# Mutating a nanobody against glutathione S-transferase F8

The target is the C-terminal domain of chloroplastic glutathione S-transferase F8 from Arabidopsis thaliana.

Target sequence: CKKVKATTNVWLQVEGQQFDPNASKLAFERVFKGMFGMTTDPAAVQELEGKLQKVLDVYEARLAKSEFLAGDSFTLADLHHLPAIHYLLGTDSKVLFDSRPKVSEWIKKISARPAWAKVIDLQKQ

Starting nanobody, numbered sequentially along its chain: EVQLVESGGGLVQPGGSLRLSCAASGRTSSINDMAWYRQAPGKGRELVAGILRFDLKFYADSVKGRFTISRDNAKNTLYLQMNSLRPEDTAVYYCVAAVRKDPDTIAAGTGVTLYWGQGTLVTVSS

Modelled complex:
Amino acid sequence: CKKVKATTNVWLQVEGQQFDPNASKLAFERVFKGMFGMTTDPAAVQELEGKLQKVLDVYEARLAKSEFLAGDSFTLADLHHLPAIHYLLGTDSKVLFDSRPKVSEWIKKISARPAWAKVIDLQKQ
Amino acid sequence: EVQLVESGGGLVQPGGSLRLSCAASGRTSSINDMAWYRQAPGKGRELVAGILRFDLKFYADSVKGRFTISRDNAKNTLYLQMNSLRPEDTAVYYCVAAVRKDPDTIAAGTGVTLYWGQGTLVTVSS
């Protein structure tokens, strides 16, 4: 229990410090700007995609050895990735996820979980 | 079909705080994403802060750390907490809501309609 909780906290920090800053800014450039009539900055997209690829390479290697990021069980460390991934899968940046088999399998598994369905339902209200 | 009404603007001294509210009415279940824009005298409108579904939040560099966007879906209300106000924050502040034809078709292209509020004036002056 304590070892699983500590590993979960590590991957929550990886999400918050490595994944989210790059994925959220990419969603700003590719999704938010288009929705509100702003112009995407191609140089920013290129830089952010480059950084995000490096993060996802780490995830690909991790997920080759582990069913979920923090181990054999689904945790908040997995769930916290889904908001930004949801948006990015609707953009040309989706290739960053689709080209990494273990990341792609992981996204399909965590997207199918009831916890994510509940988040989607709450936002529709 | 969606109506937005801002409130909370006024005159405030530098260093002060204000909280703007934007009440949404009409077909509010169709609102996906919201933002605050501002327009200073003689300038164009600029993004202040935005909030997408699932609480993804974005801030202009000029307000980061001082302003906080939030919303209460049960009350259909968007908020902007403005702290440490400066004279250059003086502007008319507008609430904007984005309505998608299908909330799951982000990449499918067009189908977004923007609804703008009437604006609320914020003046930061000694």

Nothing here is measured in a lab: every structure and every outcome is a computed prediction.

## The CDR3 loop

True or false: mutating the binder's Pro103 to Gly and Gly109 to Ala weakens binding? False; predicted binding is roughly equal, and the starting design remains the current lead. Position 103 has no lasting contact before or after, and the new methyl group of Ala109 only grazes target Gly34.

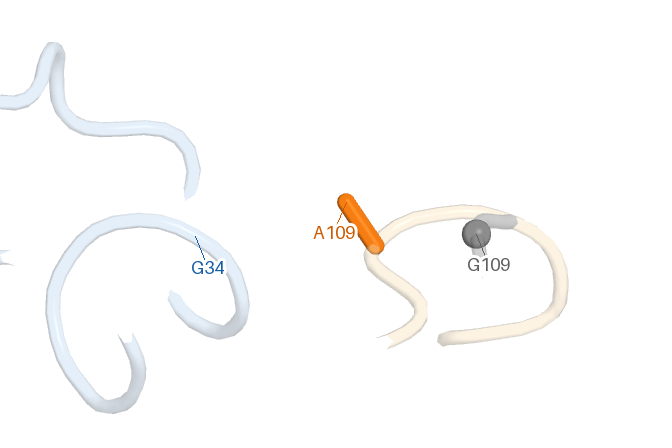
Gly109 to Ala near target Gly34, with the old binder overlaid on the new pose, the old residue gray, the new one orange and the target blue. Throughout, dashed lines are the polar contacts of just the one model drawn; the text counts only contacts that most of the models share.

Is Ala108 to Pro likely to make the binder stickier? No, predicted binding is about unchanged, and the mutation is not kept. Alanine has no stable contact, while proline brushes target Arg30 and Val31. Binder Leu52 also loses touch with target Met35, at no evident net cost.

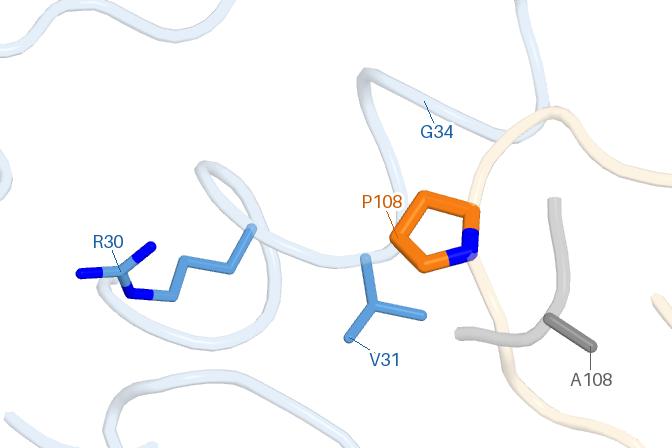
Ala108 to Pro near target Arg30, Val31 and Gly34, with the old binder overlaid on the new pose.

## Around target Tyr87

Would Arg53 to His with Ile106 to Leu tighten or loosen the binder's grip? Loosen it, the model predicts. His53 keeps arginine's backbone hydrogen bond to target Tyr87, and also rests against target Gln123 and bonds to its backbone. However, Ile106 lies against target Val31 and Tyr87, whereas Leu106 merely skims target Gly90. That lost hydrophobic contact may matter, but either mutation could be responsible.

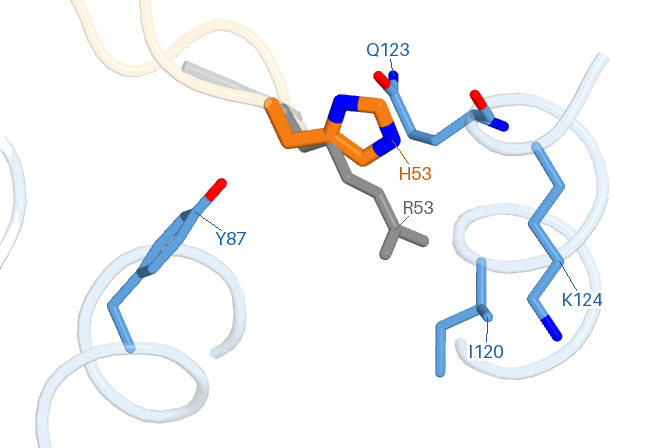
Arg53 to His beside target Tyr87, Ile120, Gln123 and Lys124.

Does the Arg53 to Leu variant retain, exceed or fall short of the current lead's binding? It is predicted to fall short. The backbone bond to target Tyr87 survives, and leucine meets target Gln123. Binder Ile106 gains target Ile120 and Lys124, but binder Leu52 and Ala98 leave target Met35, and Ala98 also leaves target Phe36. The long, charged arginine may help seat the loops over that hydrophobic patch.

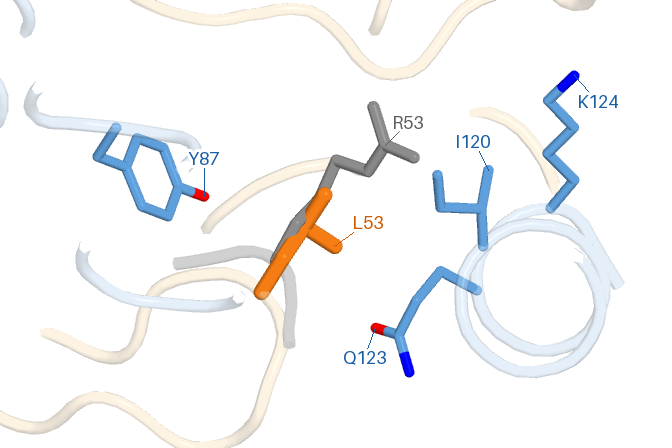
Arg53 to Leu beside target Tyr87, Ile120, Gln123 and Lys124.

Is binding increased, decreased or unchanged by mutating binder Asp33 to Phe? Decreased, in the prediction. Both side chains touch target Met35 and Phe36 from CDR1, but phenylalanine cannot make aspartate's hydrogen bond to target Tyr87. Binder Ala98 and Arg100 also lose target Met35, and binder Leu47 loses target Met38. Although the patch is oily, a bulky ring here seems to disturb its neighbors.

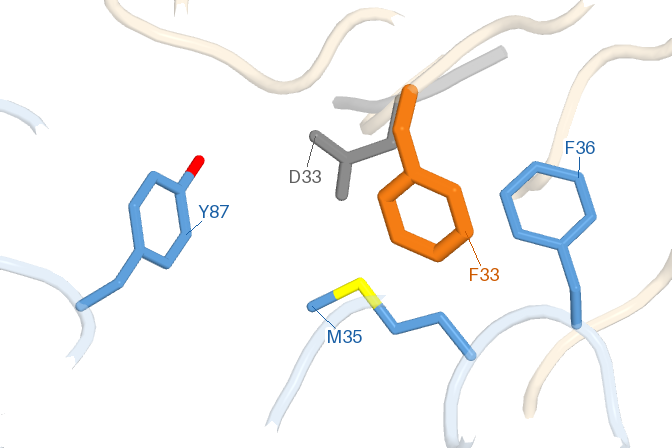
Asp33 to Phe beside target Met35, Phe36 and Tyr87.

True or false: the variant with Arg53 to Val and Arg100 to Tyr binds less tightly than the current lead? True, predicted binding is far weaker. In the current lead, Arg53 bonds through its backbone to target Tyr87, and Arg100 leans on target Met35. The variant cannot be placed reliably, so no new contacts explain the drop.

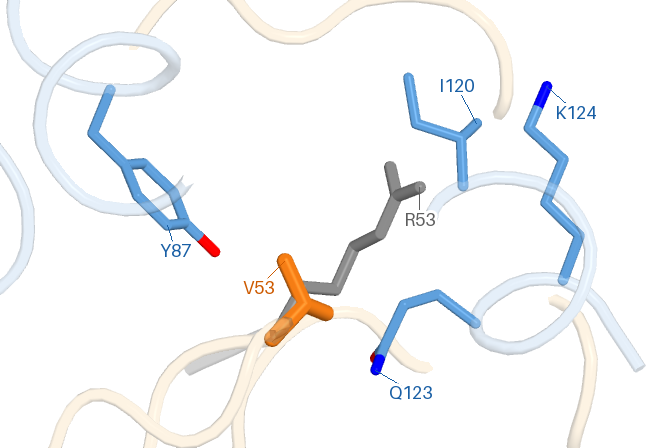
Arg53 to Val with target Tyr87, Ile120, Gln123 and Lys124.

Are Leu52 to Val and Phe54 to Thr likely to make the binder stickier? No, it is predicted to be much less sticky. In CDR2, Leu52 touches target Phe32, Met35 and Tyr87, while Phe54 nestles among target Pro83, His86, Trp116, Val119, Ile120 and Gln123. The variant's placement is uncertain, but shrinking both side chains plausibly leaves these largely hydrophobic surfaces poorly covered.

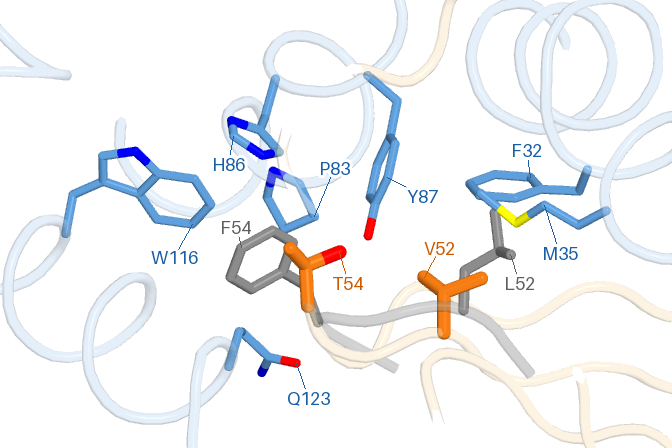
Leu52 to Val and Phe54 to Thr with target Phe32, Met35, Pro83, His86, Tyr87, Trp116 and Gln123.

## The phenylalanine patch and the rim

Would Ser29 to Arg with Gly50 to Asn tighten or loosen the binder's grip? Loosen it greatly, by prediction. Arg29 reaches target Gln125, where serine has no regular partner. Asn50 presses on target Phe32, which glycine hardly meets. Binder Phe58 gains target Lys25, but binder Asp33, Leu47 and Leu52 lose target Phe36, Met38 and Met35, respectively. A polar side chain wedged against an aromatic ring may be the trouble, though neither mutation is tested alone.

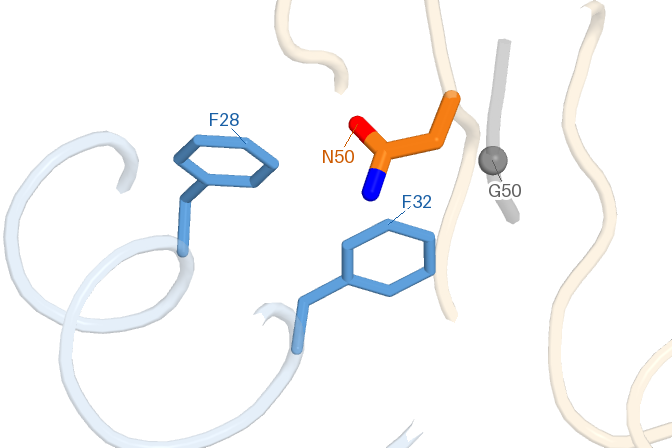
Gly50 to Asn beside target Phe28 and Phe32.

Does the variant with Ser29 to Asn and Asn32 to His retain, exceed or fall short of the current lead's binding? It exceeds it in the model and becomes the current lead. Binder position 29 still has no lasting contact, His32 now just brushes target Gln123, and binder Ala98 loses target Met35. These contacts do not explain the gain.

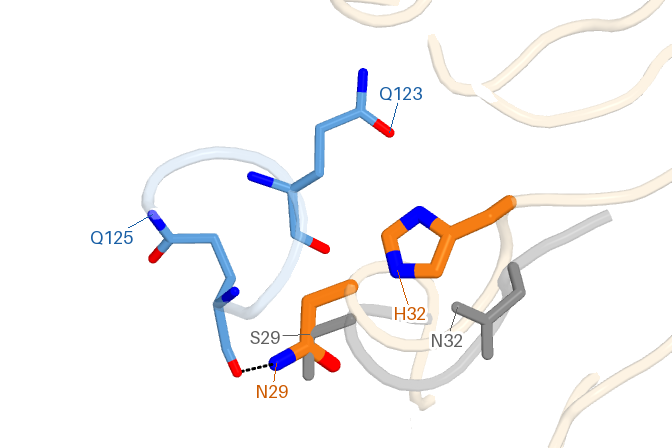
Ser29 to Asn and Asn32 to His with target Gln123 and Gln125.

Is binding increased, decreased or unchanged by mutating binder Ala98 to Val? Predicted binding is sharply decreased. Either residue touches target Phe36 from the base of CDR3, but with valine, binder Asp33 loses that ring. The space may be too tight for a branched side chain.

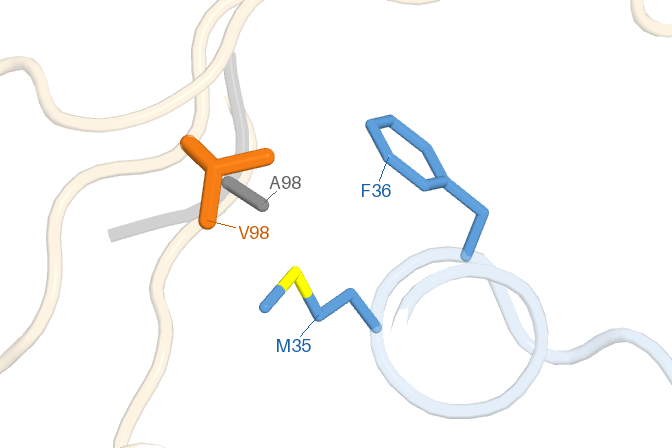
Ala98 to Val beside target Met35 and Phe36.

True or false: the variant with Asp33 to Phe and Asp104 to Glu binds less tightly than the current lead? True, far less tightly in the prediction. Phe33 again keeps target Met35 and Phe36 but gives up the hydrogen bond to target Tyr87. Binder Ala98 loses target Phe36, although binder Phe54 gains target Tyr87 and binder Phe58 gains target Ala27. Neither acid at 104 engages the target consistently, so suspicion falls on Phe33, already unfavorable alone.

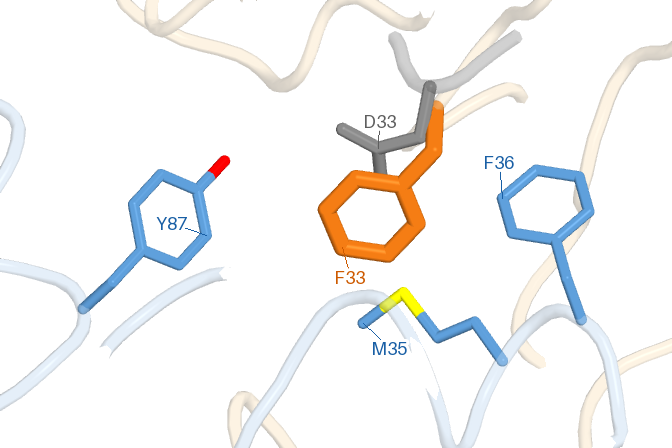
Asp33 to Phe with target Met35, Phe36 and Tyr87.

Is Asp104 to Arg likely to make the binder stickier? No, expected binding is about the same, and the current lead stays. Neither side chain holds a stable contact, which may be why reversing this CDR3 charge matters so little.

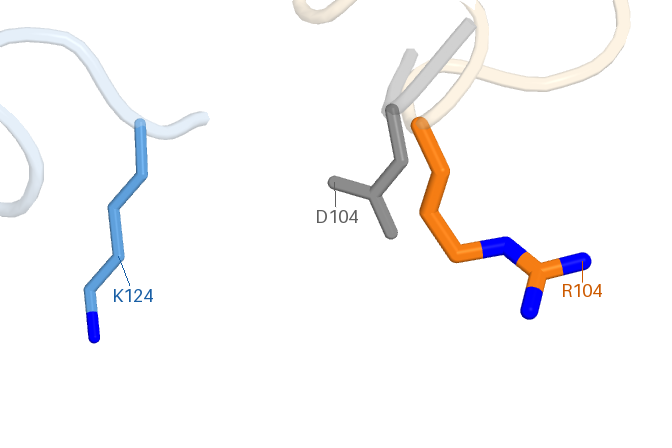
Asp104 to Arg with target Lys124.

## The CDR2 face and neighboring loops

Would Phe54 to Leu with Gly109 to Ala tighten or loosen the binder's grip? Tighten it, the model predicts, and both mutations enter the current lead. Leu54 keeps target Pro83, His86, Trp116, Ile120 and Gln123, trading Val119 for Tyr87. Ala109 settles against target Gly34, where glycine only skims Gly34 and Met35. Binder Phe58 gains target Ala27, while binder Asp33 loses its hydrogen bond to target Tyr87, so that bond appears dispensable. Leucine may fit the pocket better, since Ala109 brings no gain in its earlier pairing, but no variant isolates either mutation.

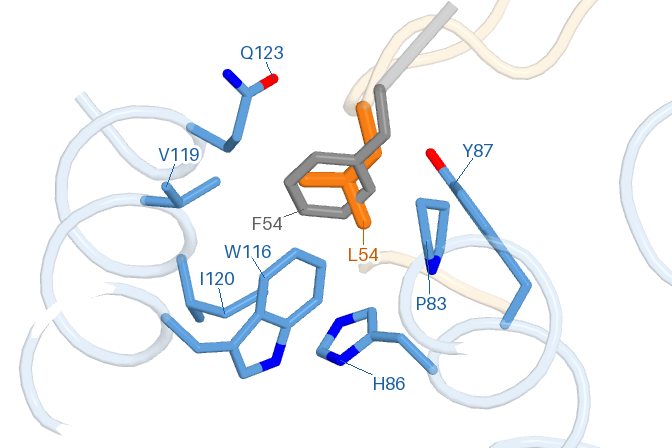
Phe54 to Leu among target Pro83, His86, Tyr87, Trp116, Val119, Ile120 and Gln123.

Does the variant with Asp33 to Glu and Phe58 to Met retain, exceed or fall short of the current lead's binding? It is predicted to fall far short. Glu33 still touches target Met35 and Phe36. Phe58 spans target Ala27, Phe28 and Phe32, whereas methionine reaches only Phe28. Binder Leu54 gains a backbone hydrogen bond to target Tyr87 but loses target Ile120, and binder Leu52 loses target Met35. Lost aromatic packing, extra length at 33, or both could be responsible.

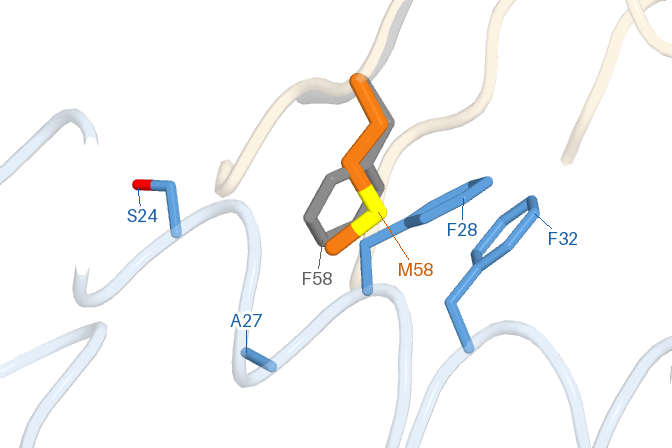
Phe58 to Met beside target Ser24, Ala27, Phe28 and Phe32.

Is binding increased, decreased or unchanged by mutating binder Leu54 to Ser and Leu56 to Trp? Greatly decreased, by prediction. In the current lead, Leu54 fills the pocket by target Trp116, and Leu56 rests on target Pro83, Ala84 and Tyr87. The model finds no trustworthy arrangement for the variant. Small, polar serine might underfill the pocket, while tryptophan might crowd the adjacent helix.

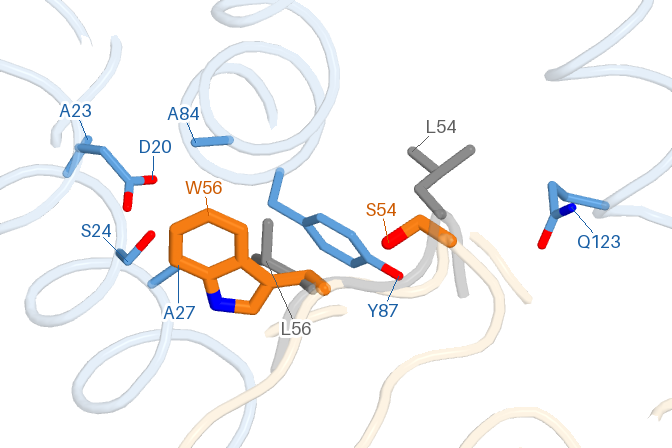
Leu54 to Ser and Leu56 to Trp, overlaid on the earlier design's pose, with target Asp20, Ala23, Ser24, Ala27, Ala84, Tyr87 and Gln123.

True or false: the Asn29 to Ile variant binds less tightly than the current lead? False; it is predicted to bind more tightly and is kept. Both residues only graze target Gln125, so the effect is probably indirect, perhaps through loop shape. Binder Ala107 gains target Tyr87, and binder Ala109 gains target Val31 and a hydrogen bond between its backbone and that of target Met35. Binder Asp33 loses target Phe36.

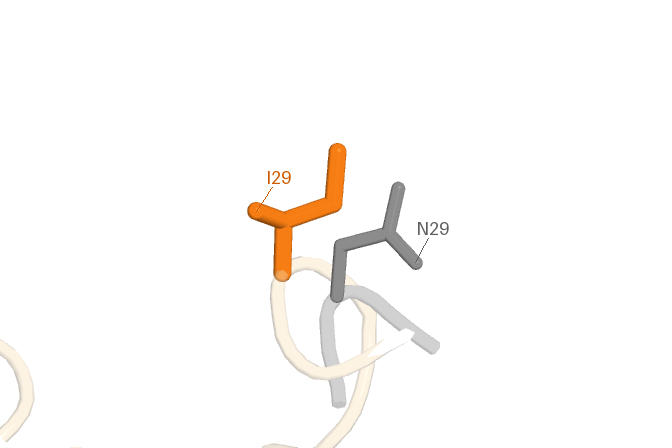
Asn29 to Ile, with no target residue near enough to draw.

## The whole interface

The best design carries Ser29 to Ile, Asn32 to His, Phe54 to Leu and Gly109 to Ala. Its interface is modelled with confidence, and its predicted binding is far better than the starting design's.

Final sequence: EVQLVESGGGLVQPGGSLRLSCAASGRTISIHDMAWYRQAPGKGRELVAGILRLDLKFYADSVKGRFTISRDNAKNTLYLQMNSLRPEDTAVYYCVAAVRKDPDTIAAATGVTLYWGQGTLVTVSS

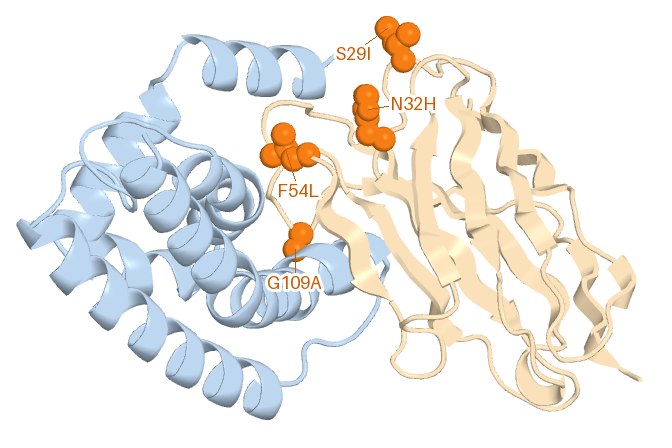
The final complex, with the target pale blue, the binder pale orange and the side chains that differ from the start as orange spheres.

The predictions favor a closely fitted hydrophobic CDR2: Leu54 in the pocket by target Trp116, Leu52 and Leu56 around target Tyr87, and aromatic Phe58 against target Phe28 and Phe32. They also favor keeping the binder's Arg53. Facing target Met35 and Phe36, they prefer compact Asp33 and Ala98, supported by binder Val96, Arg100, Val112 and Leu114.

At the binder's rim, they favor hydrophobic Ile29 over asparagine, while His32 and Ala109 are supported only as parts of pairs. Binder Asp104 forms a salt bridge with target Lys124 in the final model, though an earlier lead tolerates arginine there.

The predictions argue against enlarging binder positions 33 and 98 or replacing Arg53. On the weaker evidence of paired mutations, they also discourage asparagine at 50, small polar residues at 54, a bulky ring at 56 and loss of the ring at 58.